# Shaping a minibinder for a Caballeronia DUF1488 protein

The target, a DUF1488 domain-containing protein from Caballeronia: MDTLSVTEIVLATDGAAVEFPIFVGGREVRCLLTRDALEQFFWLPPDASEARVRKAFADGRNRIFALAVRRAMRAKTDSLKLTASDFER

The starting design, an 89-residue minibinder: SSEEEEEEREAEEFMKDVRRSFHRLFEKAVRKKLSDEEIRRLKEELLDIVESVAEEFPPENRERIKRNTERASDLFEKRIREYREKEEQ

A model of the two together, with the target as the first chain:
């Protein structure tokens, strides 16, 4: 589904990030959100379970997607990494 | 300024993405024979994301995005209504 709506997230095998796609200008952009960002800005506890990670992402979904979309429009790339600094503004 | 020009270009790109997203939601609704409740839920999710992204733009661009979104939503509702009427015939 290439809409602005909800997509499946994938947890990185090392637990350091969450991967999700977005669509901007008709292209797919693969986004990586660091675990540190979730911990600092989305209330993820240290050593949290996969279920808790999914919940933290879901609770922050609109803010995460909004920043991802804006970064993707400016960078015009097919991949992005969102870190804690992106949420400090 | 060049920053203002970039913001306007980005807003136009986003407004196109919004229109595309409503078209694709309509296509999904028809192809998957979604219920009215499923359509309403997906439309609300789309509107929530659009509103969140719009907040990352300057106020004048937010208003343009809002009007564009309203027109796209109205067209979507019209197409859903026409589709439902055709099914009943």
């Amino acid at each position: 589904m290439d809409t602005l709506s909800v997509t499946e997230i994938v947890l990185a095998t090392d637990g350091a990030a969450v991967e999700f796609p977005i669509f901007v200008g008709g292209r797919e952009v693969r986004c990586l959100l660091t675990r540190d960002a979730l911990e600092q800005f989305f209330w993820l506890p240290p050593d949290a379970s996969e279920a808790r990670v999914r919940k933290a992402f879901a609770d922050g979904r609109n803010r995460i997607f909004a920043l991802a979309v804006r970064r993707a429009m400016r960078a015009k790339t097919d991949s992005l990494k969102l870190t804690a600094s992106d949420f400090e503004r | 300024s060049s920053e203002e020009e970039e913001e306007e270009r980005e807003a136009e790109e986003f407004m196109k993405d919004v229109r595309r997203s409503f078209h694709r939601l309509f296509e999904k609704a028809v192809r998957k024979k979604l219920s009215d409740e499923e359509i309403r839920r997906l439309k609300e999710e789309l509107l929530d994301i659009v509103e969140s992204v719009a907040e990352e733009f300057p106020p004048e661009n937010r208003e343009r995005i809002k009007r564009n979104t309203e027109r796209a939503s109205d067209l979507f509702e019209k197409r859903i209504r026409e589709y439902r009427e055709k099914e009943e015939q």

The site combines a target helix carrying R61, N62, F65, A66, V69, R70, M73 and R74 with the target's N-terminal residues and the turn after V24. The binder meets it with helix 1, helix 2 and the loop that follows helix 2.

Every structure and binding outcome here is computed, and none is measured. Each step makes one or more swaps in the parent, the best design up to that point, and is compared with it. Swaps always name binder residues.

## Where the binder meets the target helix

What does E56→S do in helix 2? The modelled interaction gets stronger. The glutamate rests against target R70 without forming a salt bridge, whereas the serine hydrogen-bonds with R70, including through the backbone. A short polar side chain seems to fit better beside this arginine, even though binder F57 loses touch with target M73. S56 is carried forward.

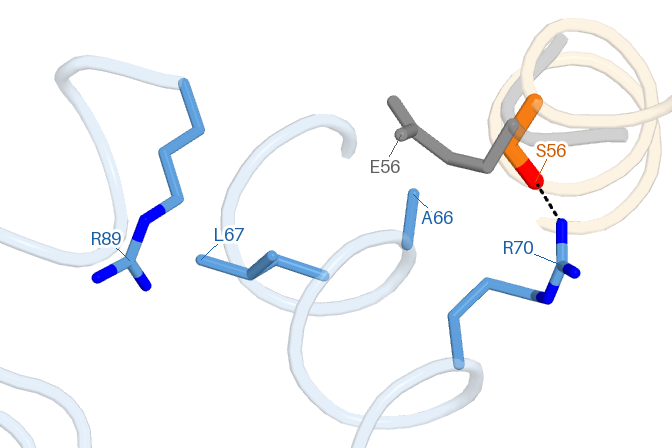
E56→S near target A66, L67, R70 and R89, with the old side chain in gray, the new one in orange and target residues in blue. In every panel, a dashed line is a polar contact in that particular model; the discussion ignores those that don't recur across predictions.

How does the design respond to E7→K with E13→L, both in helix 1? Predicted affinity decreases sharply. In the parent, E7 forms salt bridges with target R70 and R74, while E13 only grazes target G25 and M73. The variant has no reliable placement on the target. A lysine facing arginines is the likelier cause, but the swaps are not separated, and both are dropped.

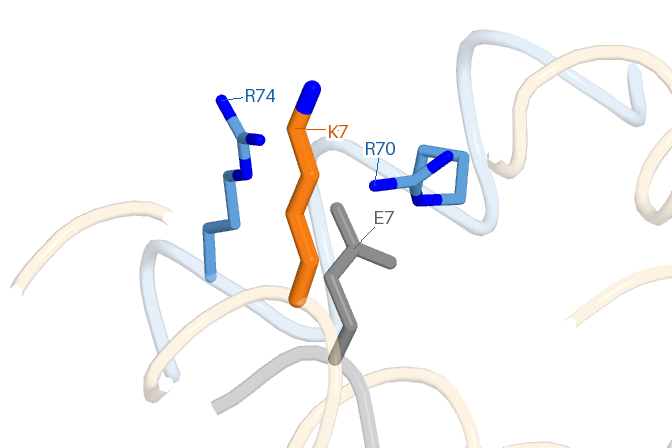
E7→K beside target R70 and R74.

What comes of I49→N and S52→A in helix 2? Together they are predicted to boost binding. I49 lies against target L4 and F65. The asparagine keeps that contact and adds hydrogen bonds to the L4 backbone and to target R61, so its amide plausibly suits a spot where polar and nonpolar groups meet. A52 touches target N62, as the serine does.

The binder also shifts. Its E13 gains a salt bridge with target K76, its S21 bonds to the target L4 backbone, and its V53 reaches target F65. Meanwhile binder E10 leaves target M73, and binder F14 leaves target V69. Neither swap can take sole credit, and both join the parent.

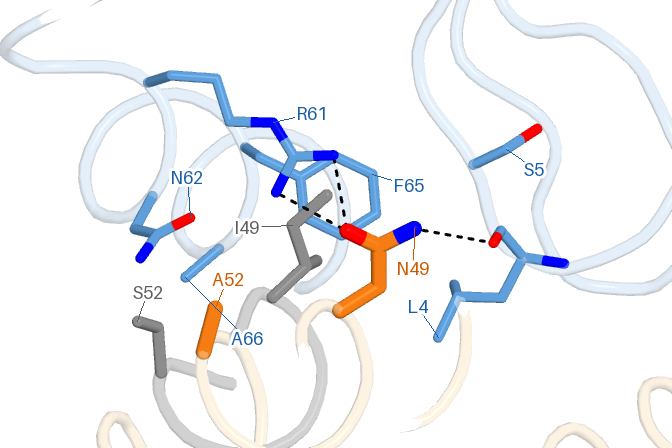
I49→N and S52→A among target L4, S5, R61, N62, F65 and A66.

What happens with D17→L in helix 1 and V53→D in helix 2? The design ranks far worse. In the parent, D17 touches target V24 and hydrogen-bonds to the target G25 backbone, while V53 sits against target F65, A66 and V69. No dependable complex emerges for the variant. Burying a carboxylate on that nonpolar patch would be costly, which makes D53 the main suspect, though L17 may contribute. Neither is kept.

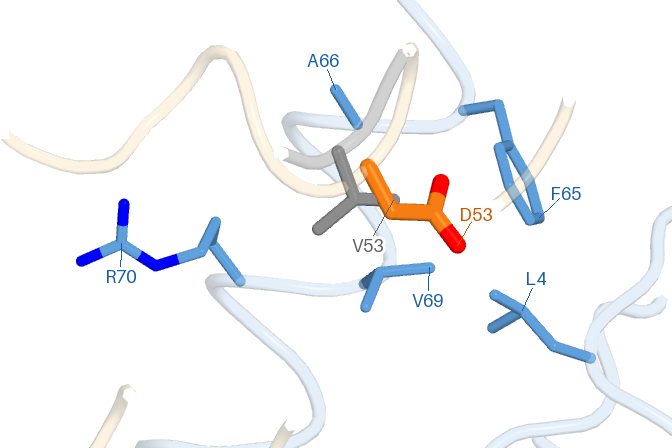
V53→D near target L4, F65, A66, V69 and R70, with the variant laid onto the earlier design's pose.

## The charged face of helix 1

What follows from reversing the charges at both ends of helix 1, with E7→K and K28→E? The predicted effect is strongly negative. E7's salt bridge with target R70 disappears, as does K28's faint contact with target D2. The binder takes a different pose in which neither new residue holds a steady contact, and the parent stays as it is.

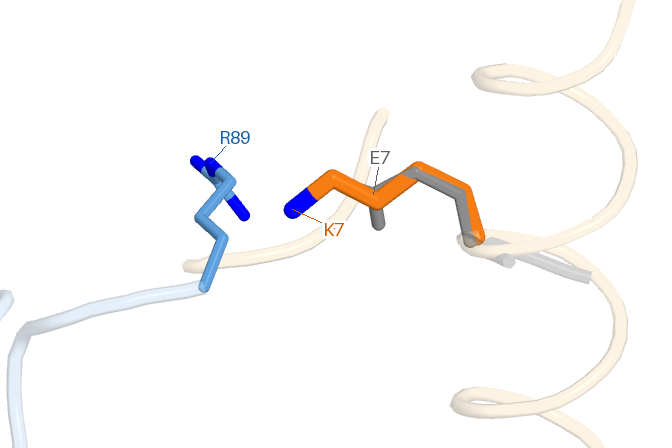
E7→K with target R89, the old binder laid onto the new pose.

How do E13→D in helix 1 and N49→L in helix 2 fare? The modelled interaction gets weaker. E13 touches target M73 and pairs with target K76, but the shorter aspartate keeps hold of neither. L49 lies against target R61, N62 and F65, yet its side chain cannot make the asparagine's hydrogen bonds to target R61 and the L4 backbone. Binder E10 regains target M73, while binder D17 loses target V24. Lost reach and lost hydrogen bonds could both matter, and the pair is discarded.

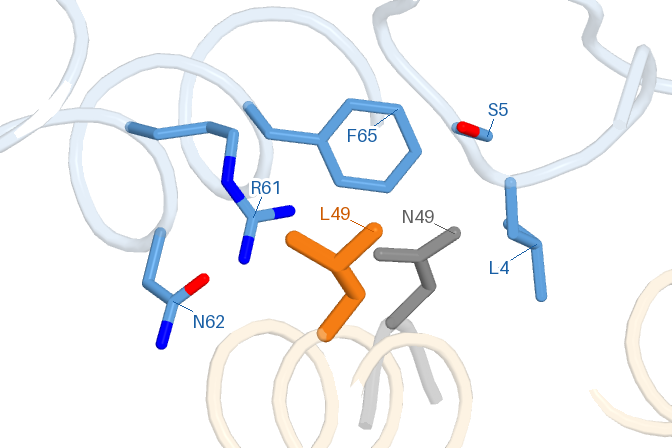
N49→L among target L4, S5, R61, N62 and F65.

What does E10→R do by itself in helix 1? It is predicted to diminish binding. E10 forms salt bridges with target R70 and R74 and also lies along the R74 side chain. The arginine finds no lasting partner, and the binder adopts another pose. The likely reason is that repulsion replaces attraction at this basic patch. E10 stays.

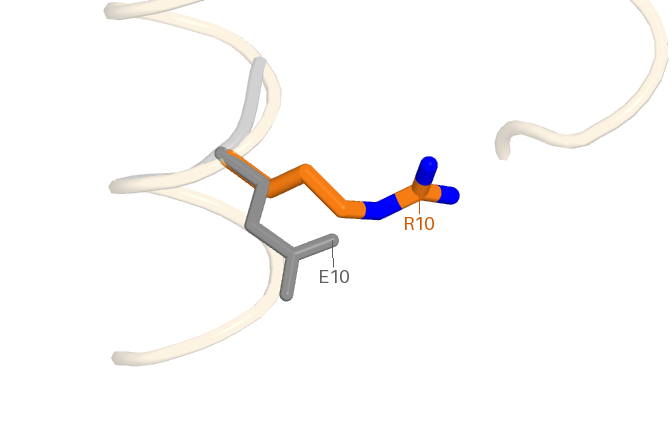
E10→R with the old binder laid onto the new pose, where no target residue is close enough to be drawn.

What about K28→E alone, toward the far end of helix 1? Predicted affinity is essentially unchanged. The lysine brushes target D2, whereas the glutamate rests on target M1, which binder L42 now also touches. The position appears to tolerate either charge, and the parent keeps K28 at this step. This result also points to E7→K as the source of the large loss when the two swaps come together.

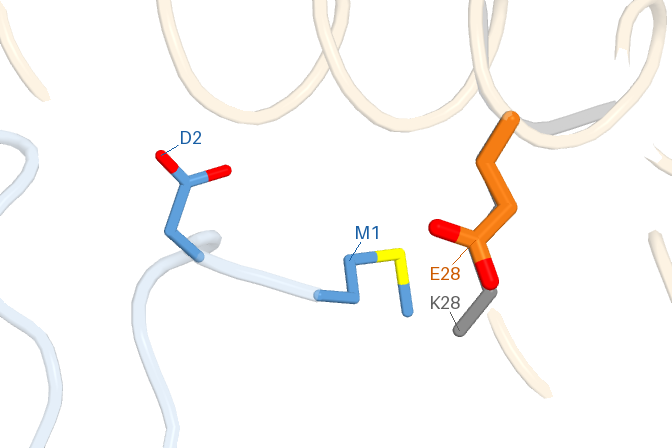
K28→E beside target M1 and D2.

Where does E10→R lead when joined by R24→F, also in helix 1? The design ranks worse. The salt bridges from E10 to target R70 and R74 vanish, along with R24's light contact with target D2, T3 and G26. The pose is different, and neither replacement settles against the target. Since E10→R alone already lowers the ranking, this says little about the phenylalanine. Both swaps are dropped.

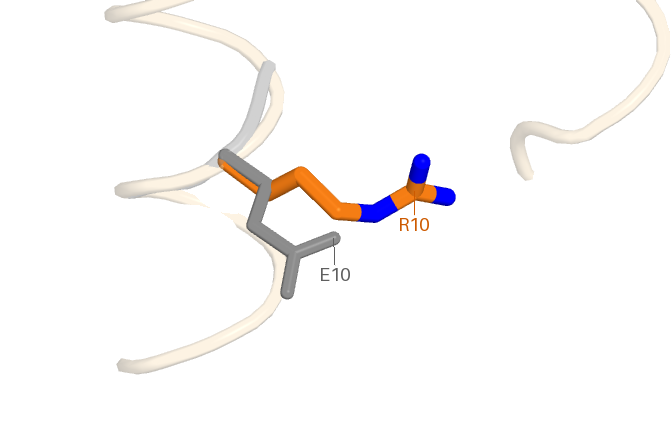
E10→R in an overlay of the old binder on the new pose, with no target residue near enough to show.

## Around target R70 and M73

What is the effect of E7→Q in helix 1 with F57→L in the loop after helix 2? The modelled interaction gets much weaker. Glutamine has about the length of glutamate but no charge, and the salt bridge with target R70 is lost. F57 lies against that same arginine, which the leucine only skims in the variant's different pose. Both swaps loosen the hold on R70, so their shares are unclear, and neither is retained.

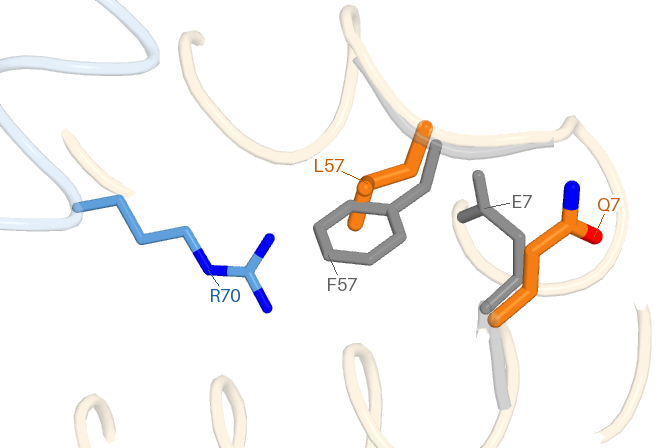
E7→Q and F57→L near target R70, the old binder laid onto the new pose.

How does the loop take F57→I on its own? Predicted affinity decreases steeply. The phenylalanine's contact with target R70 is gone, the isoleucine makes no steady contact, and the binder sits differently. Being hydrophobic is evidently not enough here. A flat aromatic ring probably gives the arginine a broad surface that a branched aliphatic side chain cannot offer. F57 remains.

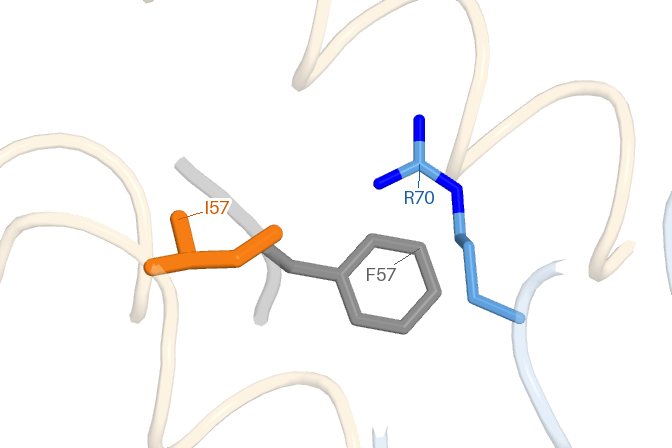
F57→I beside target R70.

What do D17→V and K28→E do together in helix 1? The predicted effect is positive. V17 gives up the aspartate's hydrogen bond to the target G25 backbone, but keeps target V24 and reaches target M73. E28 rests on target M1 instead of brushing D2. Nearby, binder F14 regains target V69, binder R20 meets target G25, and binder S21 moves its hydrogen bond from the backbone of target L4 to that of T3.

Because K28→E alone makes little difference, the valine probably supplies the gain, as a compact nonpolar group between nonpolar neighbours. Both swaps enter the parent.

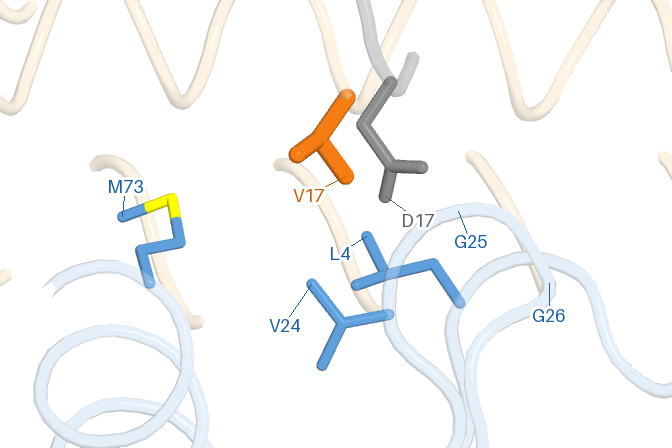
D17→V among target L4, V24, G25, G26 and M73.

What results from E10→K with E13→D in helix 1? The pair is predicted to diminish binding greatly. In place of E10's salt bridges with target R70 and R74, the lysine makes only glancing contact with R70. D13 loses the glutamate's contact with target M73. As the binder shifts, its L25 leaves target M1 and its S56 loses the backbone hydrogen bond with target R70. This fits a preference for an acid at position 10, though the shortening at 13 may add to the loss. The parent is unchanged.

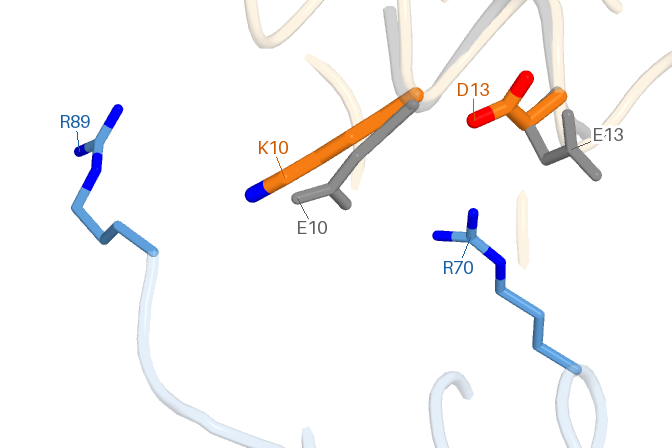
E10→K and E13→D with target R70 and R89, the old binder laid onto the new pose.

How does the design fare with glutamates in both helices, V17→E and S56→E? It ranks worse. E17 touches target V24 and bonds to the target G25 backbone, as the original aspartate does, but loses the valine's contact with target M73. E56 leans on target A66 and keeps only the backbone hydrogen bond with target R70. Binder S21 also lets go of target T3, and binder L25 of target M1. Each swap undoes an earlier change in chemistry, so either could be responsible. V17 and S56 stay.

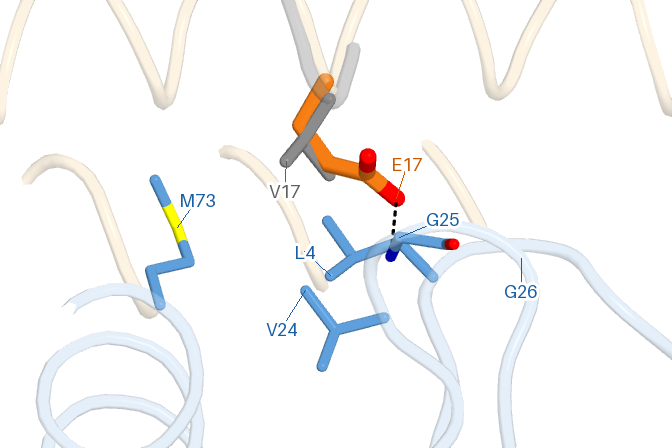
V17→E among target L4, V24, G25, G26 and M73.

What does E10→R alone do in the parent that now carries V17 and E28? The predicted effect is negative. The arginine sits close to target R70 and R74, putting like charges together where the glutamate forms salt bridges. Binder E13 also loses target M73. The arrangement supports repulsion as the explanation, and E10 is retained.

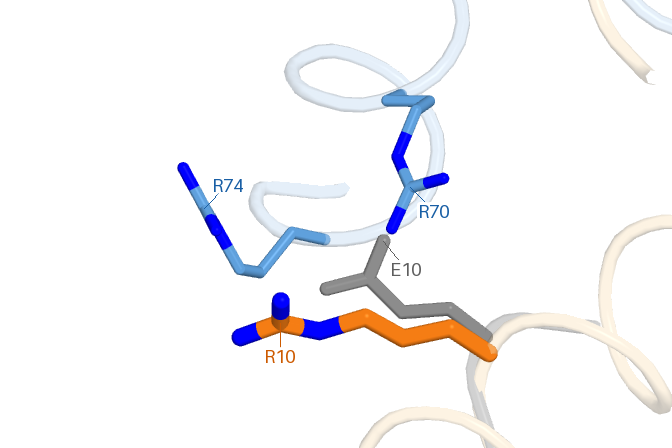
E10→R beside target R70 and R74.

## The target's N-terminus and the adjoining helix face

What comes of S21→L in helix 1 with L42→V in helix 2? Predicted affinity decreases by a wide margin. S21 touches target T3 and hydrogen-bonds to its backbone. The leucine contacts target T3 and L4 but forfeits that bond. The shorter V42 no longer reaches target M1, and binder R20 loses target G25. Extra bulk at 21 and too little reach at 42 are both plausible causes, and neither swap is kept.

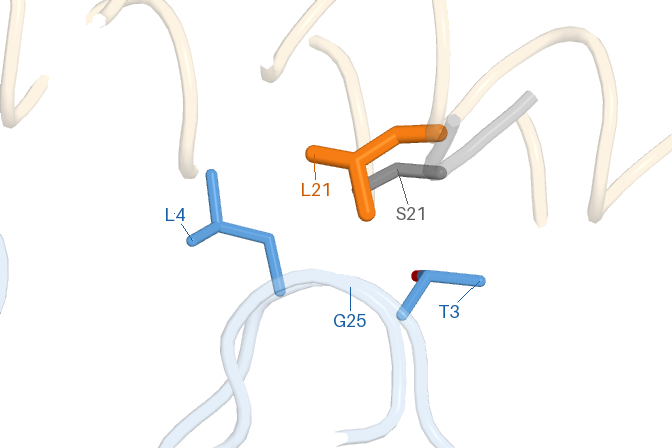
S21→L near target T3, L4 and G25.

How do methionines fit, with F14→M in helix 1 and V50→M in helix 2? The modelled interaction gets weaker. F14 spans target L4, V69 and M73, whereas M14 touches only M73. M50 makes fuller contact with target L4 than the valine does, but the pair still falls short of the parent. The broad ring at 14 probably fills this hollow better than a slim, flexible chain, so both original residues stay.

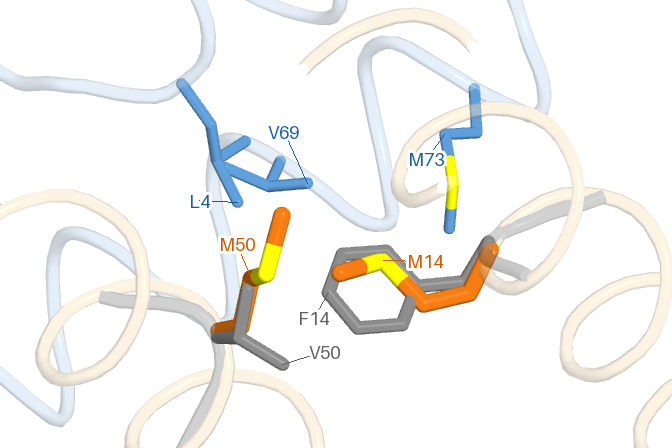
F14→M and V50→M near target L4, V69 and M73.

What happens with V50→G in helix 2 and F57→R in the loop? The design ranks far worse. In the parent, V50 lightly touches target L4 and F57 lies against target R70. The variant cannot be placed with confidence, so there are no new contacts to explain the loss. Glycine may destabilize the helix, and arginine would bring a positive charge up to R70. Both are discarded.

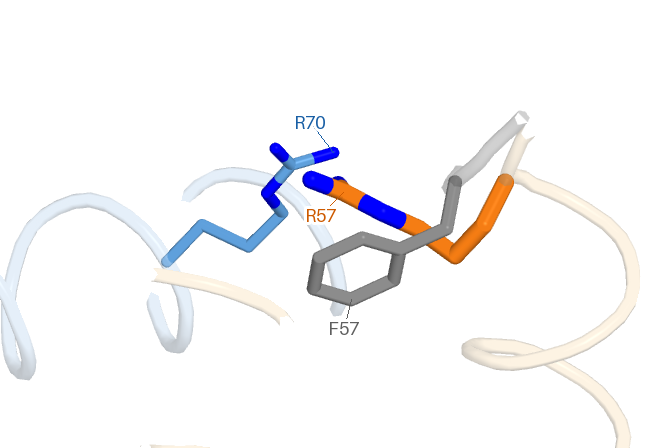
F57→R beside target R70, with the variant laid onto the earlier design's pose.

## The whole interface

The best design overall carries D17→V, K28→E, I49→N, S52→A and E56→S. It ranks far better than the start and has a confidently predicted interface.

Its sequence: SSEEEEEEREAEEFMKVVRRSFHRLFEEAVRKKLSDEEIRRLKEELLDNVEAVAESFPPENRERIKRNTERASDLFEKRIREYREKEEQ

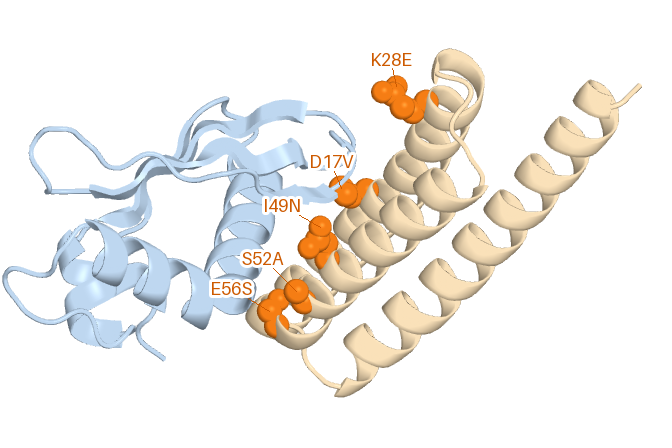
The final complex, with the target in pale blue, the binder in pale orange and the side chains that differ from the start as orange spheres.

At target R70 and R74, the predictions favor glutamates at binder positions 7 and 10, an aromatic ring at 57 and a small hydrogen-bonding serine at 56. Positive charge at 7, 10 or 57 is best avoided, as is an aliphatic replacement for F57. The evidence is most direct for E10, S56 and F57, where single swaps isolate the effect.

Across target L4, V24, F65, A66, V69 and M73, they favor a nonpolar surface built from binder F14, V17, L46 and V53, with the longer glutamate preferred to aspartate at 13. Acids at 17 and 53 appear poorly suited, although these preferences all rest on paired swaps or on modelled contacts alone.

Along the target's N-terminus, they favor compact polar side chains that bond to its backbone, namely binder S21 and N49, with N49 also engaging target R61 and binder A52 lying against target N62. Leucines at binder positions 25 and 42 cover target M1, while position 28 accepts either charge. Overall, the predicted preference is for acids and a ring at the arginines, a snug nonpolar centre, and hydrogen bonds to the exposed backbone.